Designing a minibinder against a bacterial globin surface

A protein surface that mixes greasy and charged side chains sets a binder a double task. The hydrophobic patches need close cover from nonpolar side chains, while the arginines, histidines and polar groups among them lose contact with water and need partners in return. This site, on the mostly helical globin domain of a protein from Betaproteobacteria, poses that problem. The binder is a small helical protein of 76 residues. Every structure and every change in binding described here comes from a computer model; none has been measured.

Target sequence: MNTDQIRMLQESWALVAPNGEAAIASFYQRLFEIDPSTRPLFRSVDASRQHVRLVQALTTTIGSLARPEELLPMLEQLGRRHAGYGVSDSHFDSVGQALLWTLAQGLGEAWSGELEAAWIDAYGVVSEVMRRAMNDQRSAAPSPAFHVRALEAARAENGGV

Starting binder sequence: DEEREELKAEAVEAAKEDPDGLFVYQQVAEELGDEELLDGYDVLVEELAEKMGMSEELVRMFVEWSSVFFSFFRAR

The predicted pose of the binder on its target:
């Protein structure tokens, strides 16, 4: 991606982010319409705290596009984590389609073919890095069992509430 | 309670090793509702970022995305 594309992504996200929670709700509705197989994967989509975290994660990711030497290693680690979640390549495609639709709705007349191309390119880079790391992890030894045990133990201690 | 304190100590040690450990730390802190762990998160972010030579912002981004994905993509 070039400097102009990065600026366009950052400026357009700045227009959407103030209403980001509403945008995220529309994103999930669209995603489930496009690909119903994603519905079981998103059990807490109505939790406002998760919407805030998603907006924050997107804001930081977009703000970091000009620093690929720092961003890419973290995206690779995220992709490796997906190997344990049962995510498929088709899920990345469905998410991409829902993301683009949501941005088009949120930006209205500010949405353009040039802006769409920039978002497609950005999502293509992010998804390619993550998918490659996910596939590499599937051929490696299992990740740390402690993290799974710790999360299960914490939930059991809280009584599942 | 001994099991709860052992879990908390393990979460602190995991958080010092890598960003996956810091993600687990945050999840344990939130699941238990433990103020000591919640208050310690920012310090652990700073320490891990310095250890890795990365910005705190990117370390937080990793944990935020991991939290979002974990709540979305739960293994059975």
């Amino acid at each position: 991606m070039n400097t102009d594309q990065i600026r366009m992504l950052q400026e357009s996200w700045a227009l959407v982010a103030p209403n980001g929670e509403a945008a995220i709700a529309s994103f999930y509705q669209r995603l489930f319409e496009i690909d119903p197989s994603t519905r079981p994967l998103f059990r807490s989509v109505d939790a406002s705290r998760q919407h805030v975290r998603l907006v924050q994660a997107l804001t930081t990711t977009i703000g970091s596009l000009a620093r690929p030497e720092e961003l890419l290693p973290m995206l690779e680690q995220l992709g490796r984590r997906h190997a344990g979640y049962g995510v498929s390549d088709s899920h990345f495609d469905s998410v991409g389609q829902a993301l683009l639709w949501t941005l088009a709705q949120g930006l209205g007349e500010a949405w353009s073919g040039e802006l769409e191309a920039a978002w497609i390119d950005a999502y293509g880079v992010v998804s390619e890095v993550m998918r490659r790391a996910m596939n590499d992890q599937r051929s490696a030894a299992p990740s740390p069992a402690f993290h799974v045990r710790a999360l299960e133990a914490a939930r059991a201690e809280n009584g599942g509430v | 309670d001994e099991e709860r304190e052992e879990l908390k100590a393990e979460a602190v040690e995991a958080a010092k090793e890598d960003p996956d450990g810091l993600f687990v730390y945050q999840q344990v802190a939130e699941e238990l509702g433990d103020e000591e762990l919640l208050d310690g998160y920012d310090v652990l972010v700073e320490e891990l970022a310095e250890k890795m030579g990365m910005s705190e912002e990117l370390v937080r981004m990793f944990v935020e995305w991991s939290s979002v994905f974990f709540s979305f993509f739960r293994a059975r």

In the starting model, helix 4 of the binder does most of the work. Its Trp65 lies among the target's Leu54, Ala57, Leu58 and Leu78 and hydrogen-bonds to Thr61, with Met61 and Phe62 on either side. Helices 1 and 2 reach other parts of the target, including Phe146 and Ala154. Mutations are tried in pairs. A variant predicted to bind better becomes the new parent sequence; otherwise the parent stays as it is.

One would expect the E10W, D20T variant, compared with the parent sequence, to bind the target more weakly. In the parent, Glu10 on helix 1 rests against the target's Phe146, and Asp20 on helix 2 forms a salt bridge with Arg81 and a hydrogen bond to Gln77. The variant's own pose is too uncertain to read. A likely factor is that threonine, being uncharged, cannot replace the salt bridge, though the effect of tryptophan is not separated from it.

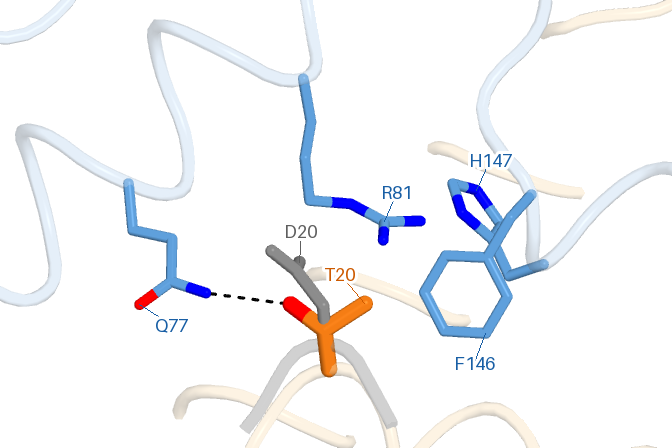
Asp20 of the binder (gray) and its replacement in D20T (orange), near the target's Gln77, Arg81, Phe146 and His147 (blue). Throughout, dashed lines are the polar contacts of just the one model drawn; the text goes by what most predictions agree on, which may be fewer bonds.

The binder with S67Q and F73M should bind the target less avidly than the parent sequence. Both residues belong to helix 4: Ser67 hydrogen-bonds to the target's Arg53, and Phe73 lies against Tyr85. Glutamine can still hydrogen-bond and methionine is still hydrophobic, so neither swap is drastic. Glutamine is bulkier than serine, however, and methionine lacks an aromatic ring; either may matter, but the model gives no dependable new contacts to decide between them.

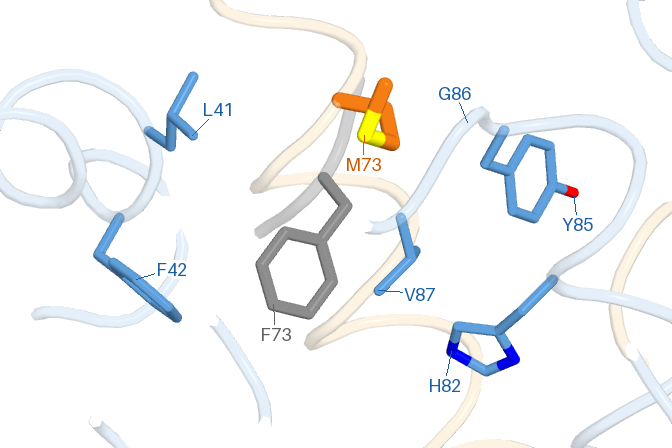
The F73M mutation, with the target's Leu41, Phe42, His82, Tyr85, Gly86 and Val87.

The interface with the target after E30Y and S67T is plausibly less stable than the parent's. Glu30, on helix 2, forms a salt bridge with the target's Arg53, the same arginine that Ser67 reaches from helix 4. Tyrosine has no negative charge to offer Arg53, which probably contributes to the loss. Threonine keeps the hydroxyl group but adds bulk, and its share is unknown because the new pose is unreliable.

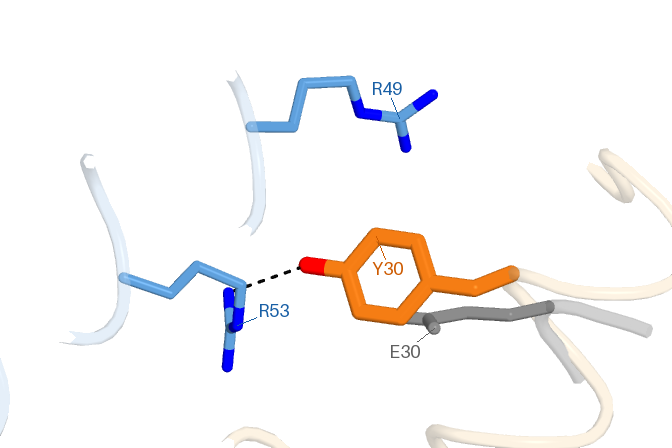
The E30Y mutation, with the target's Arg49 and Arg53.

In the E10K, F72N variant, the interaction with the target is predicted to be preserved, at about the parent's strength. Lys10 keeps only a slight contact with the target's Phe146, where Glu10 had a fuller one. Near the end of helix 4, Phe72 gives up its place against the target's Phe42, and Asn72 lies against Tyr85 instead. Neither original contact seems critical, although opposing effects could cancel. With no gain, the parent is unchanged.

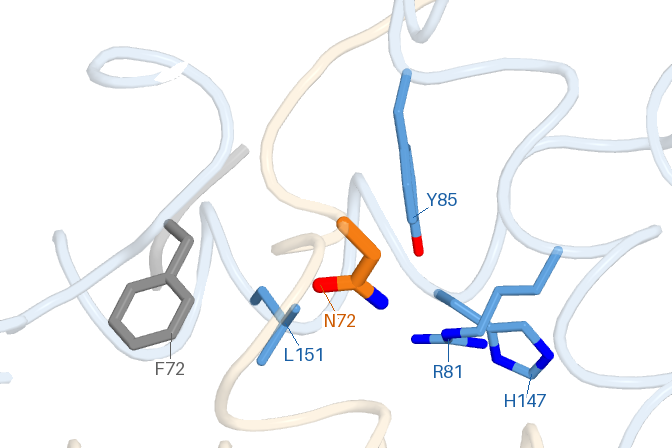
The F72N mutation, with the old binder laid onto the new pose, near the target's Arg81, Tyr85, His147 and Leu151.

L7R with S67R yields a binder that, compared to the parent sequence, is predicted to grip the target less firmly. Leu7 on helix 1 sits in a hydrophobic spot made by the target's Ala150, Ala153 and Ala154, while Ser67 hydrogen-bonds to Arg53. The mutations put a charge among the alanines and a second arginine beside Arg53, where like charges would repel. Both are reasonable explanations, but the variant's pose is not trustworthy enough to test them.

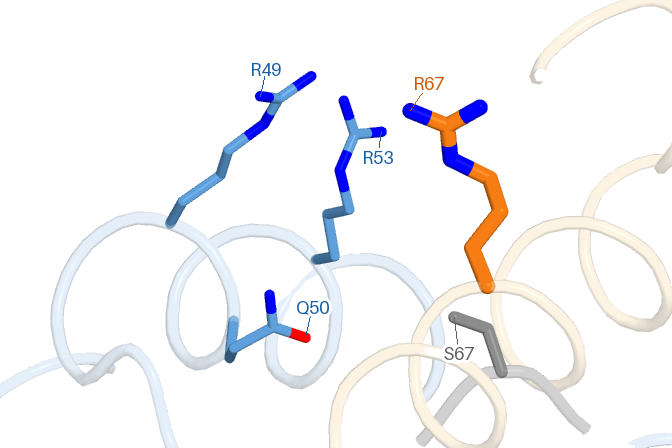
The S67R mutation, with the target's Arg49, Gln50 and Arg53.

One would expect the E64N, F69M variant, compared with the parent sequence, to bind the target more tightly. On helix 4, Glu64 only grazes the target's Arg53, Gln56 and Ala57; Asn64 settles against Arg53 and Ala57 and hydrogen-bonds to Gln56. Met69 keeps the contacts of Phe69 with His82 and Met130. The new hydrogen bond may explain the gain, even though Glu57 loses its salt bridge with the target's Arg67. Both mutations are carried forward, their shares unresolved.

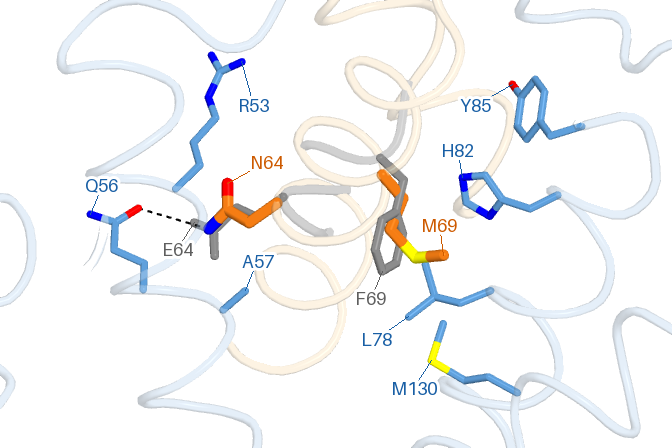
The E64N and F69M mutations, with the target's Arg53, Gln56, Ala57, Leu78, His82, Tyr85 and Met130.

The binder with E57T and W65V should bind the target far less avidly than this new parent sequence. Glu57 touches the target's Thr60, whereas Trp65 lies among Leu54, Ala57, Leu58 and Leu78 and hydrogen-bonds to Thr61. Valine is hydrophobic too, but it is much smaller and cannot form that hydrogen bond. The loss of tryptophan is therefore the likelier cause, though the pair was not split and the modelled pose is unsure.

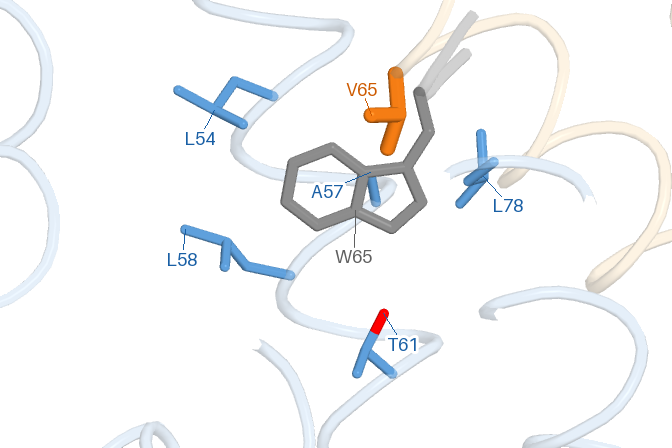
The W65V mutation, with the target's Leu54, Ala57, Leu58, Thr61 and Leu78.

The interface with the target after E10L and M61F is plausibly much less stable than the parent's. Glu10 meets the target's Phe146 from helix 1; Met61, on helix 4, touches Thr60, Thr61 and Leu71. Phenylalanine is as greasy as methionine but more rigid, so it may not fit the same space. That remains a guess, since the model finds no convincing pose for the variant, and E10L changes at the same time.

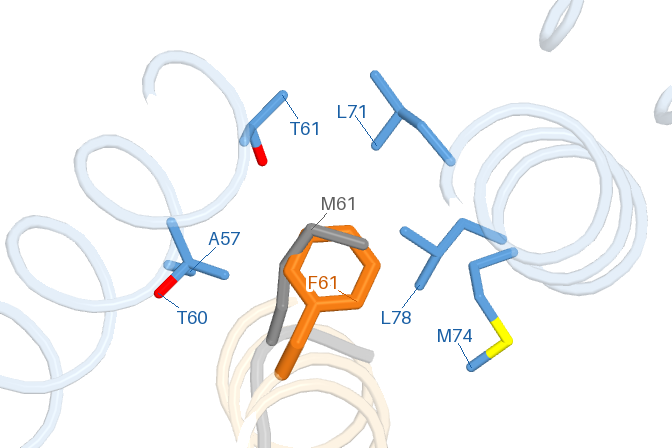
The M61F mutation, with the target's Ala57, Thr60, Thr61, Leu71, Met74 and Leu78.

In the V28F, F73W variant, the interaction with the target is predicted to be preserved, neither clearly better nor worse. Phe28 on helix 2 makes firmer contact with the target's Ala154 than Val28 does. At the end of helix 4, Trp73 merely grazes His82 and Tyr85, whereas Phe73 rests against Leu41, Tyr85 and Val87. A bigger aromatic ring does not guarantee more contact, and here the gains and losses appear to balance. The parent stays.

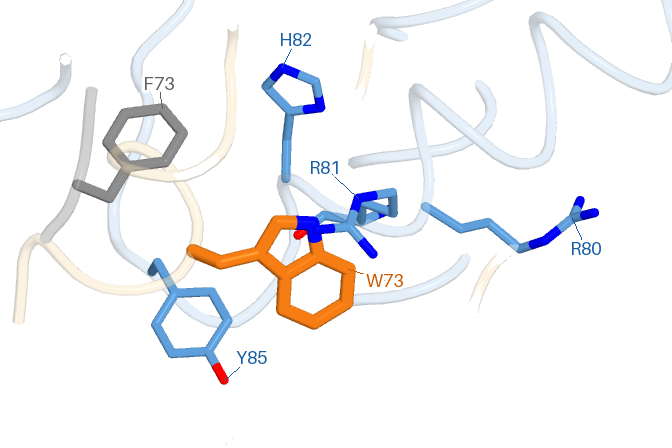
The F73W mutation, with the old binder laid onto the new pose, near the target's Arg80, Arg81, His82 and Tyr85.

F62Y with F70Y yields a binder that, compared to the parent sequence, is predicted to grip the target more firmly. Tyr62 keeps every contact of Phe62, with the target's Met74, Gln77 and Leu78. Tyr70 stays against Leu151, leaves Tyr85 and His147, and gains a hydrogen bond to Arg155. Tyrosine keeps the aromatic ring and adds a polar hydroxyl, which suits a surface of mixed character. Both helix 4 mutations enter the parent together, so neither can be credited alone.

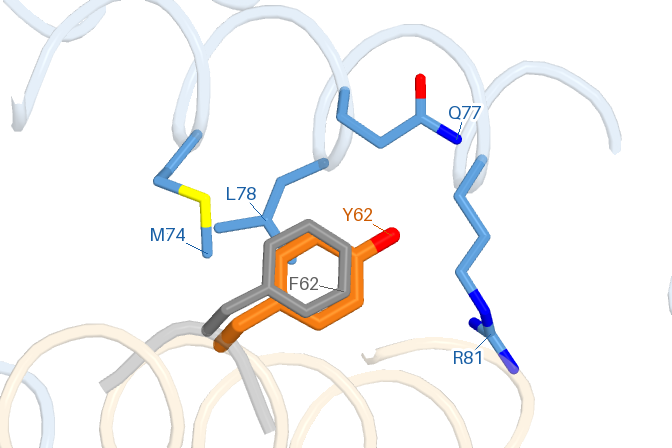
The F62Y mutation, with the target's Met74, Gln77, Leu78 and Arg81.

One would expect the L7F, M69Q variant, compared with the parent sequence, to bind the target far more weakly. Phe7 touches the same three target alanines, 150, 153 and 154, as Leu7. Gln69 stays near the target's His82 and Tyr85 and even gains a hydrogen bond to His82. The contacts alone do not account for so large a drop. One possibility is that glutamine, being polar, pays more for leaving water than the hydrogen bond returns.

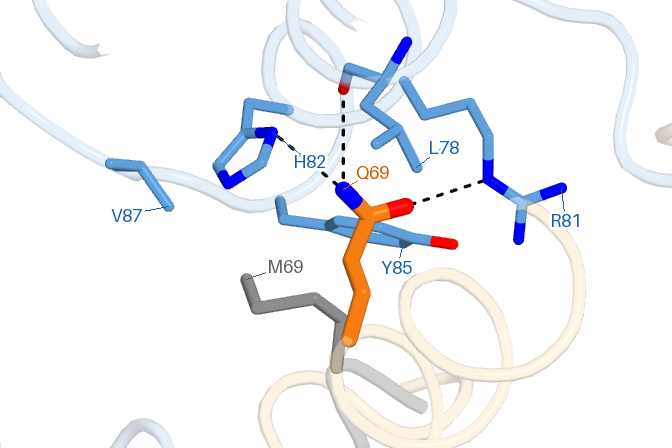
The M69Q mutation, made alongside L7F, with the target's Leu78, Arg81, His82, Tyr85 and Val87.

The binder with M69Q and R74T should bind the target far less avidly than the parent sequence. Gln69 again hydrogen-bonds to the target's His82, but it loses touch with Tyr85. Thr74, in the loop after helix 4, removes an arginine that sits near the target's Arg155, and it touches Tyr85. Relieving that repulsion ought to help, if anything. Since M69Q accompanies a large predicted loss with two different partners, it is the prime suspect, though it is never tested alone.

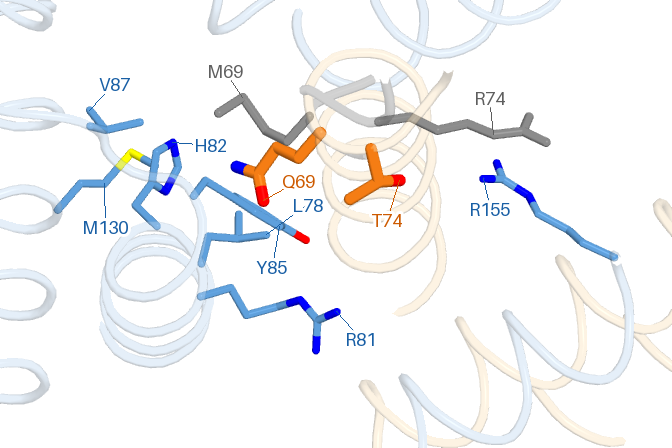
The M69Q and R74T mutations, with the target's Leu78, Arg81, His82, Tyr85, Val87, Met130 and Arg155.

The interface with the target after S55P and S71F is plausibly more stable than the parent's. Ser55, in the loop before helix 4, has no steady contact, while Pro55 rests against the target's Glu70. Ser71 only brushes Leu41 and Gln50; Phe71 lies against Ser44, Ala47 and Gln50. The larger aromatic side chain probably covers more of the surface. Elsewhere, Gln26 gains a hydrogen bond to Arg53, and Met52 reaches Met74. Both mutations join the parent, with credit shared.

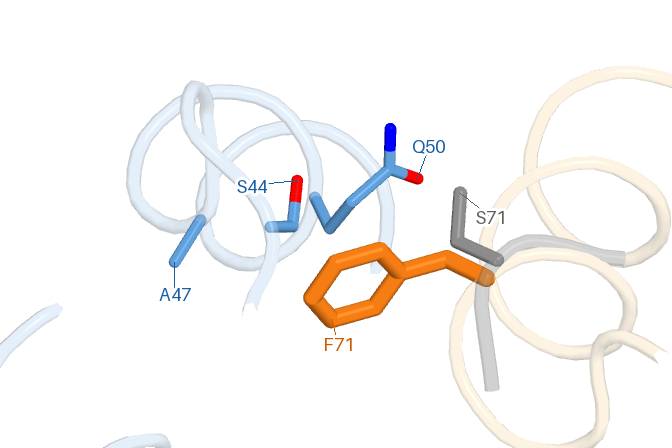
The S71F mutation, with the target's Ser44, Ala47 and Gln50.

In the Q26D, F71L variant, the interaction with the target is predicted to be weakened. On helix 2, Asp26 replaces the hydrogen bond of Gln26 to the target's Arg53 with a salt bridge. Leu71 gives up Ser44, Ala47 and Gln50 and touches Val45 instead. Leucine is smaller than phenylalanine and has no ring, so lost cover at position 71 is a plausible cause. The new salt bridge evidently does not make up for the whole change.

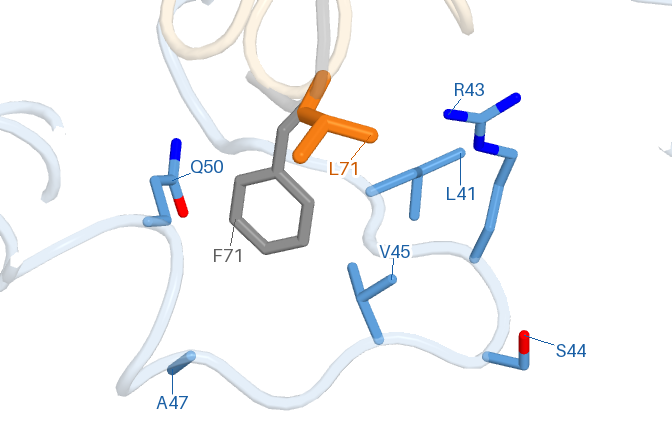
The F71L mutation, with the target's Leu41, Arg43, Ser44, Val45, Ala47 and Gln50.

V59D with Y62E yields a binder that, compared to the parent sequence, is predicted to grip the target far less firmly. Val59 only grazes the target's Met74, but Tyr62 has full contact with Met74, Gln77 and Leu78. The variant places two negative charges on this side of helix 4, close to hydrophobic Met74 and Leu78. Charged groups are costly to bury against such neighbors, which probably explains the drop, although no reliable pose shows where they end up.

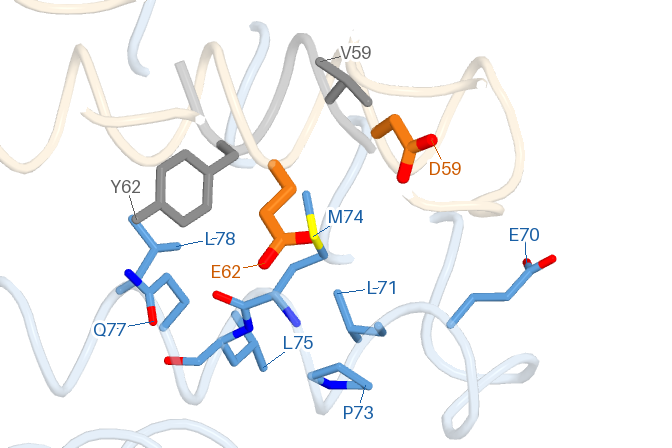
The V59D and Y62E mutations, with the variant laid onto the earlier design's pose, near the target's Glu70, Leu71, Pro73, Met74, Leu75, Gln77 and Leu78.

One would expect the Y62M, S67W variant, compared with the parent sequence, to bind the target more weakly. Met62 touches the same residues as Tyr62: the target's Met74, Gln77 and Leu78. Trp67 leans on Arg53 but loses the hydrogen bonds of Ser67 to Gln50 and Arg53. The hydrogen bond from the binder's Gln26 to Arg53 also disappears. The bulk of tryptophan may disturb this polar cluster, but a cost from Y62M cannot be excluded.

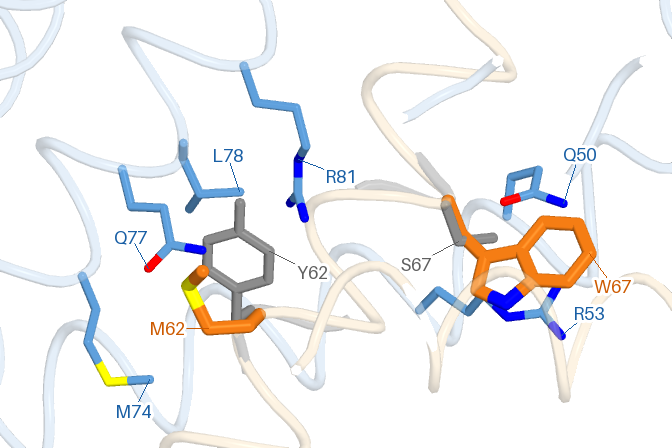
The Y62M and S67W mutations, with the target's Gln50, Arg53, Met74, Gln77, Leu78 and Arg81.

The binder with E31R and M61Q should bind the target far less avidly than the parent sequence. Arg31, on helix 2, still touches the target's Ala154 but now sits near Arg155, a like charge; its backbone hydrogen-bonds to Asn158. The side chain of Gln61 hydrogen-bonds to the backbone of Ala57 and touches Thr60, but it loses Thr61 and Leu71. Glutamine's polarity suits Leu71 poorly, and the repulsion at Arg155 may add to the cost.

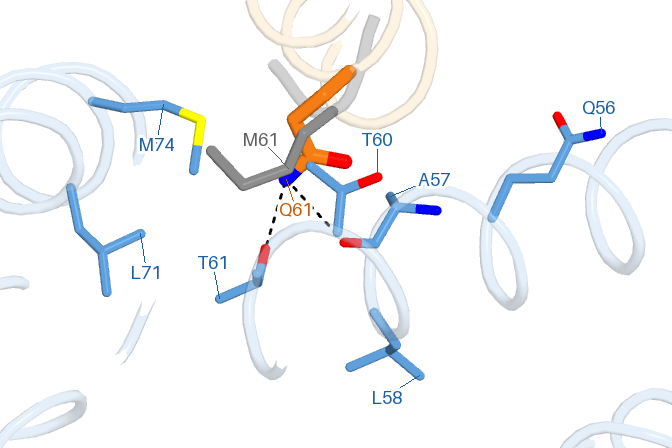
The M61Q mutation, with the target's Gln56, Ala57, Leu58, Thr60, Thr61, Leu71 and Met74.

The interface with the target after E31D and M61L is plausibly much less stable than the parent's. Asp31 keeps the negative charge but loses Ala154, while its backbone hydrogen-bonds to Asn158. Leu61 touches the target's Ala57 and Thr60 and, like Gln61 before it, misses Thr61 and Leu71. Leucine is hydrophobic, so polarity cannot be the whole story at this position; the different shape of the side chain may matter as well. A regained salt bridge from Glu57 to Arg67 does not offset the loss.

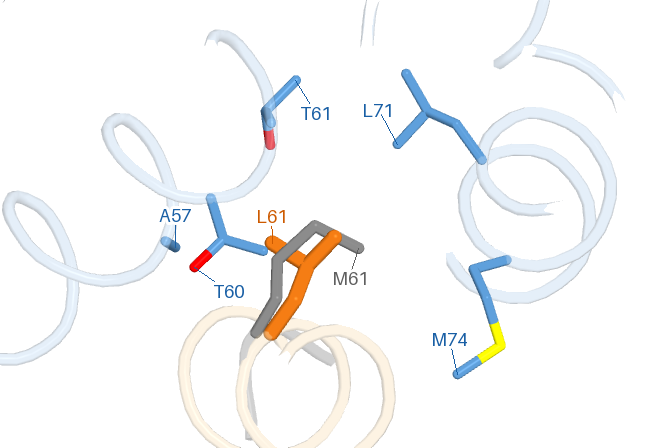
The M61L mutation, with the target's Ala57, Thr60, Thr61, Leu71 and Met74.

In the A11S, A75M variant, the interaction with the target is predicted to be preserved. Position 11, on helix 1, and position 75, in the final loop, have no steady contact with the target before or after the change. Glu57 touches Thr60 and forms a salt bridge with Arg67, yet the overall prediction barely moves. Mutations away from the interface would usually be expected to do little, and the parent sequence stands.

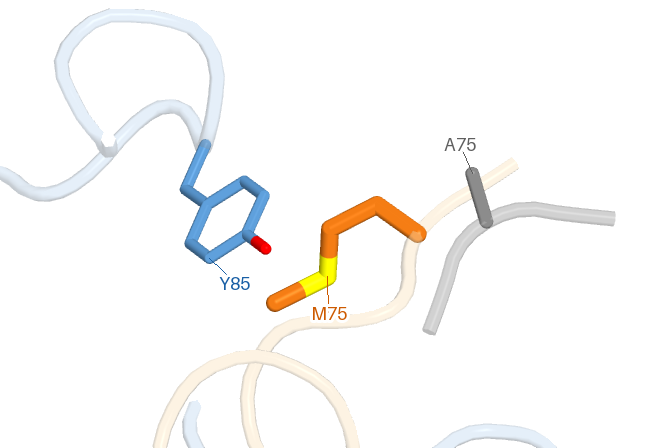
The A75M mutation, with the target's Tyr85.

The best design overall is therefore the parent sequence that includes S55P, E64N, F62Y, F69M, F70Y and S71F. It is predicted to bind far more tightly than the starting binder.

Final binder sequence: DEEREELKAEAVEAAKEDPDGLFVYQQVAEELGDEELLDGYDVLVEELAEKMGMPEELVRMYVNWSSVMYFFFRAR

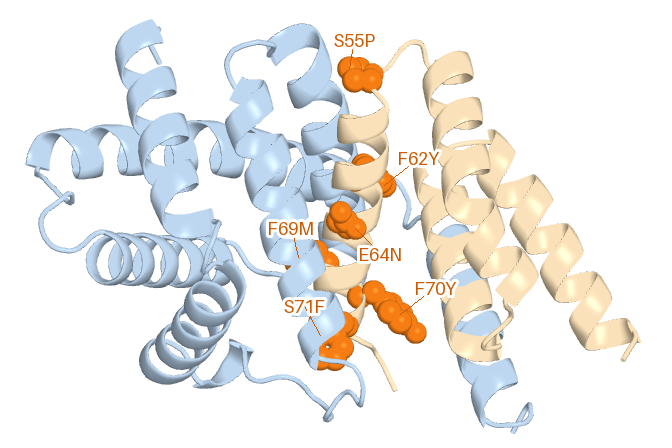
The whole final complex, with the target in pale blue, the binder in pale orange, and the side chains that differ from the start shown as orange spheres.

What this target wants, as far as the predictions go, is a helix 4 that is greasy at its center and selectively polar around it. They favor tryptophan at 65, among Leu54, Ala57, Leu58 and Leu78, and methionine at 61, where phenylalanine, glutamine and leucine all accompany large losses. At 62 they favor an aromatic side chain, with tyrosine in the best design and glutamate a poor prospect. Methionine looks better than glutamine at 69, and phenylalanine better than serine or leucine at 71. Around this core, small polar residues appear to suit the target's Gln50, Arg53 and Gln56: asparagine at 64 and serine at 67, where every larger replacement tried comes with a loss. On helix 2, acidic residues at 20 and 30 have arginines to pair with. The predictions advise against placing charge beside Met74 and Leu78, adding positive charge near the target's arginines, or trusting a new hydrogen bond to pay for lost hydrophobic contact. Because the mutations were made in pairs, these preferences are inferences about single positions, best tested one change at a time.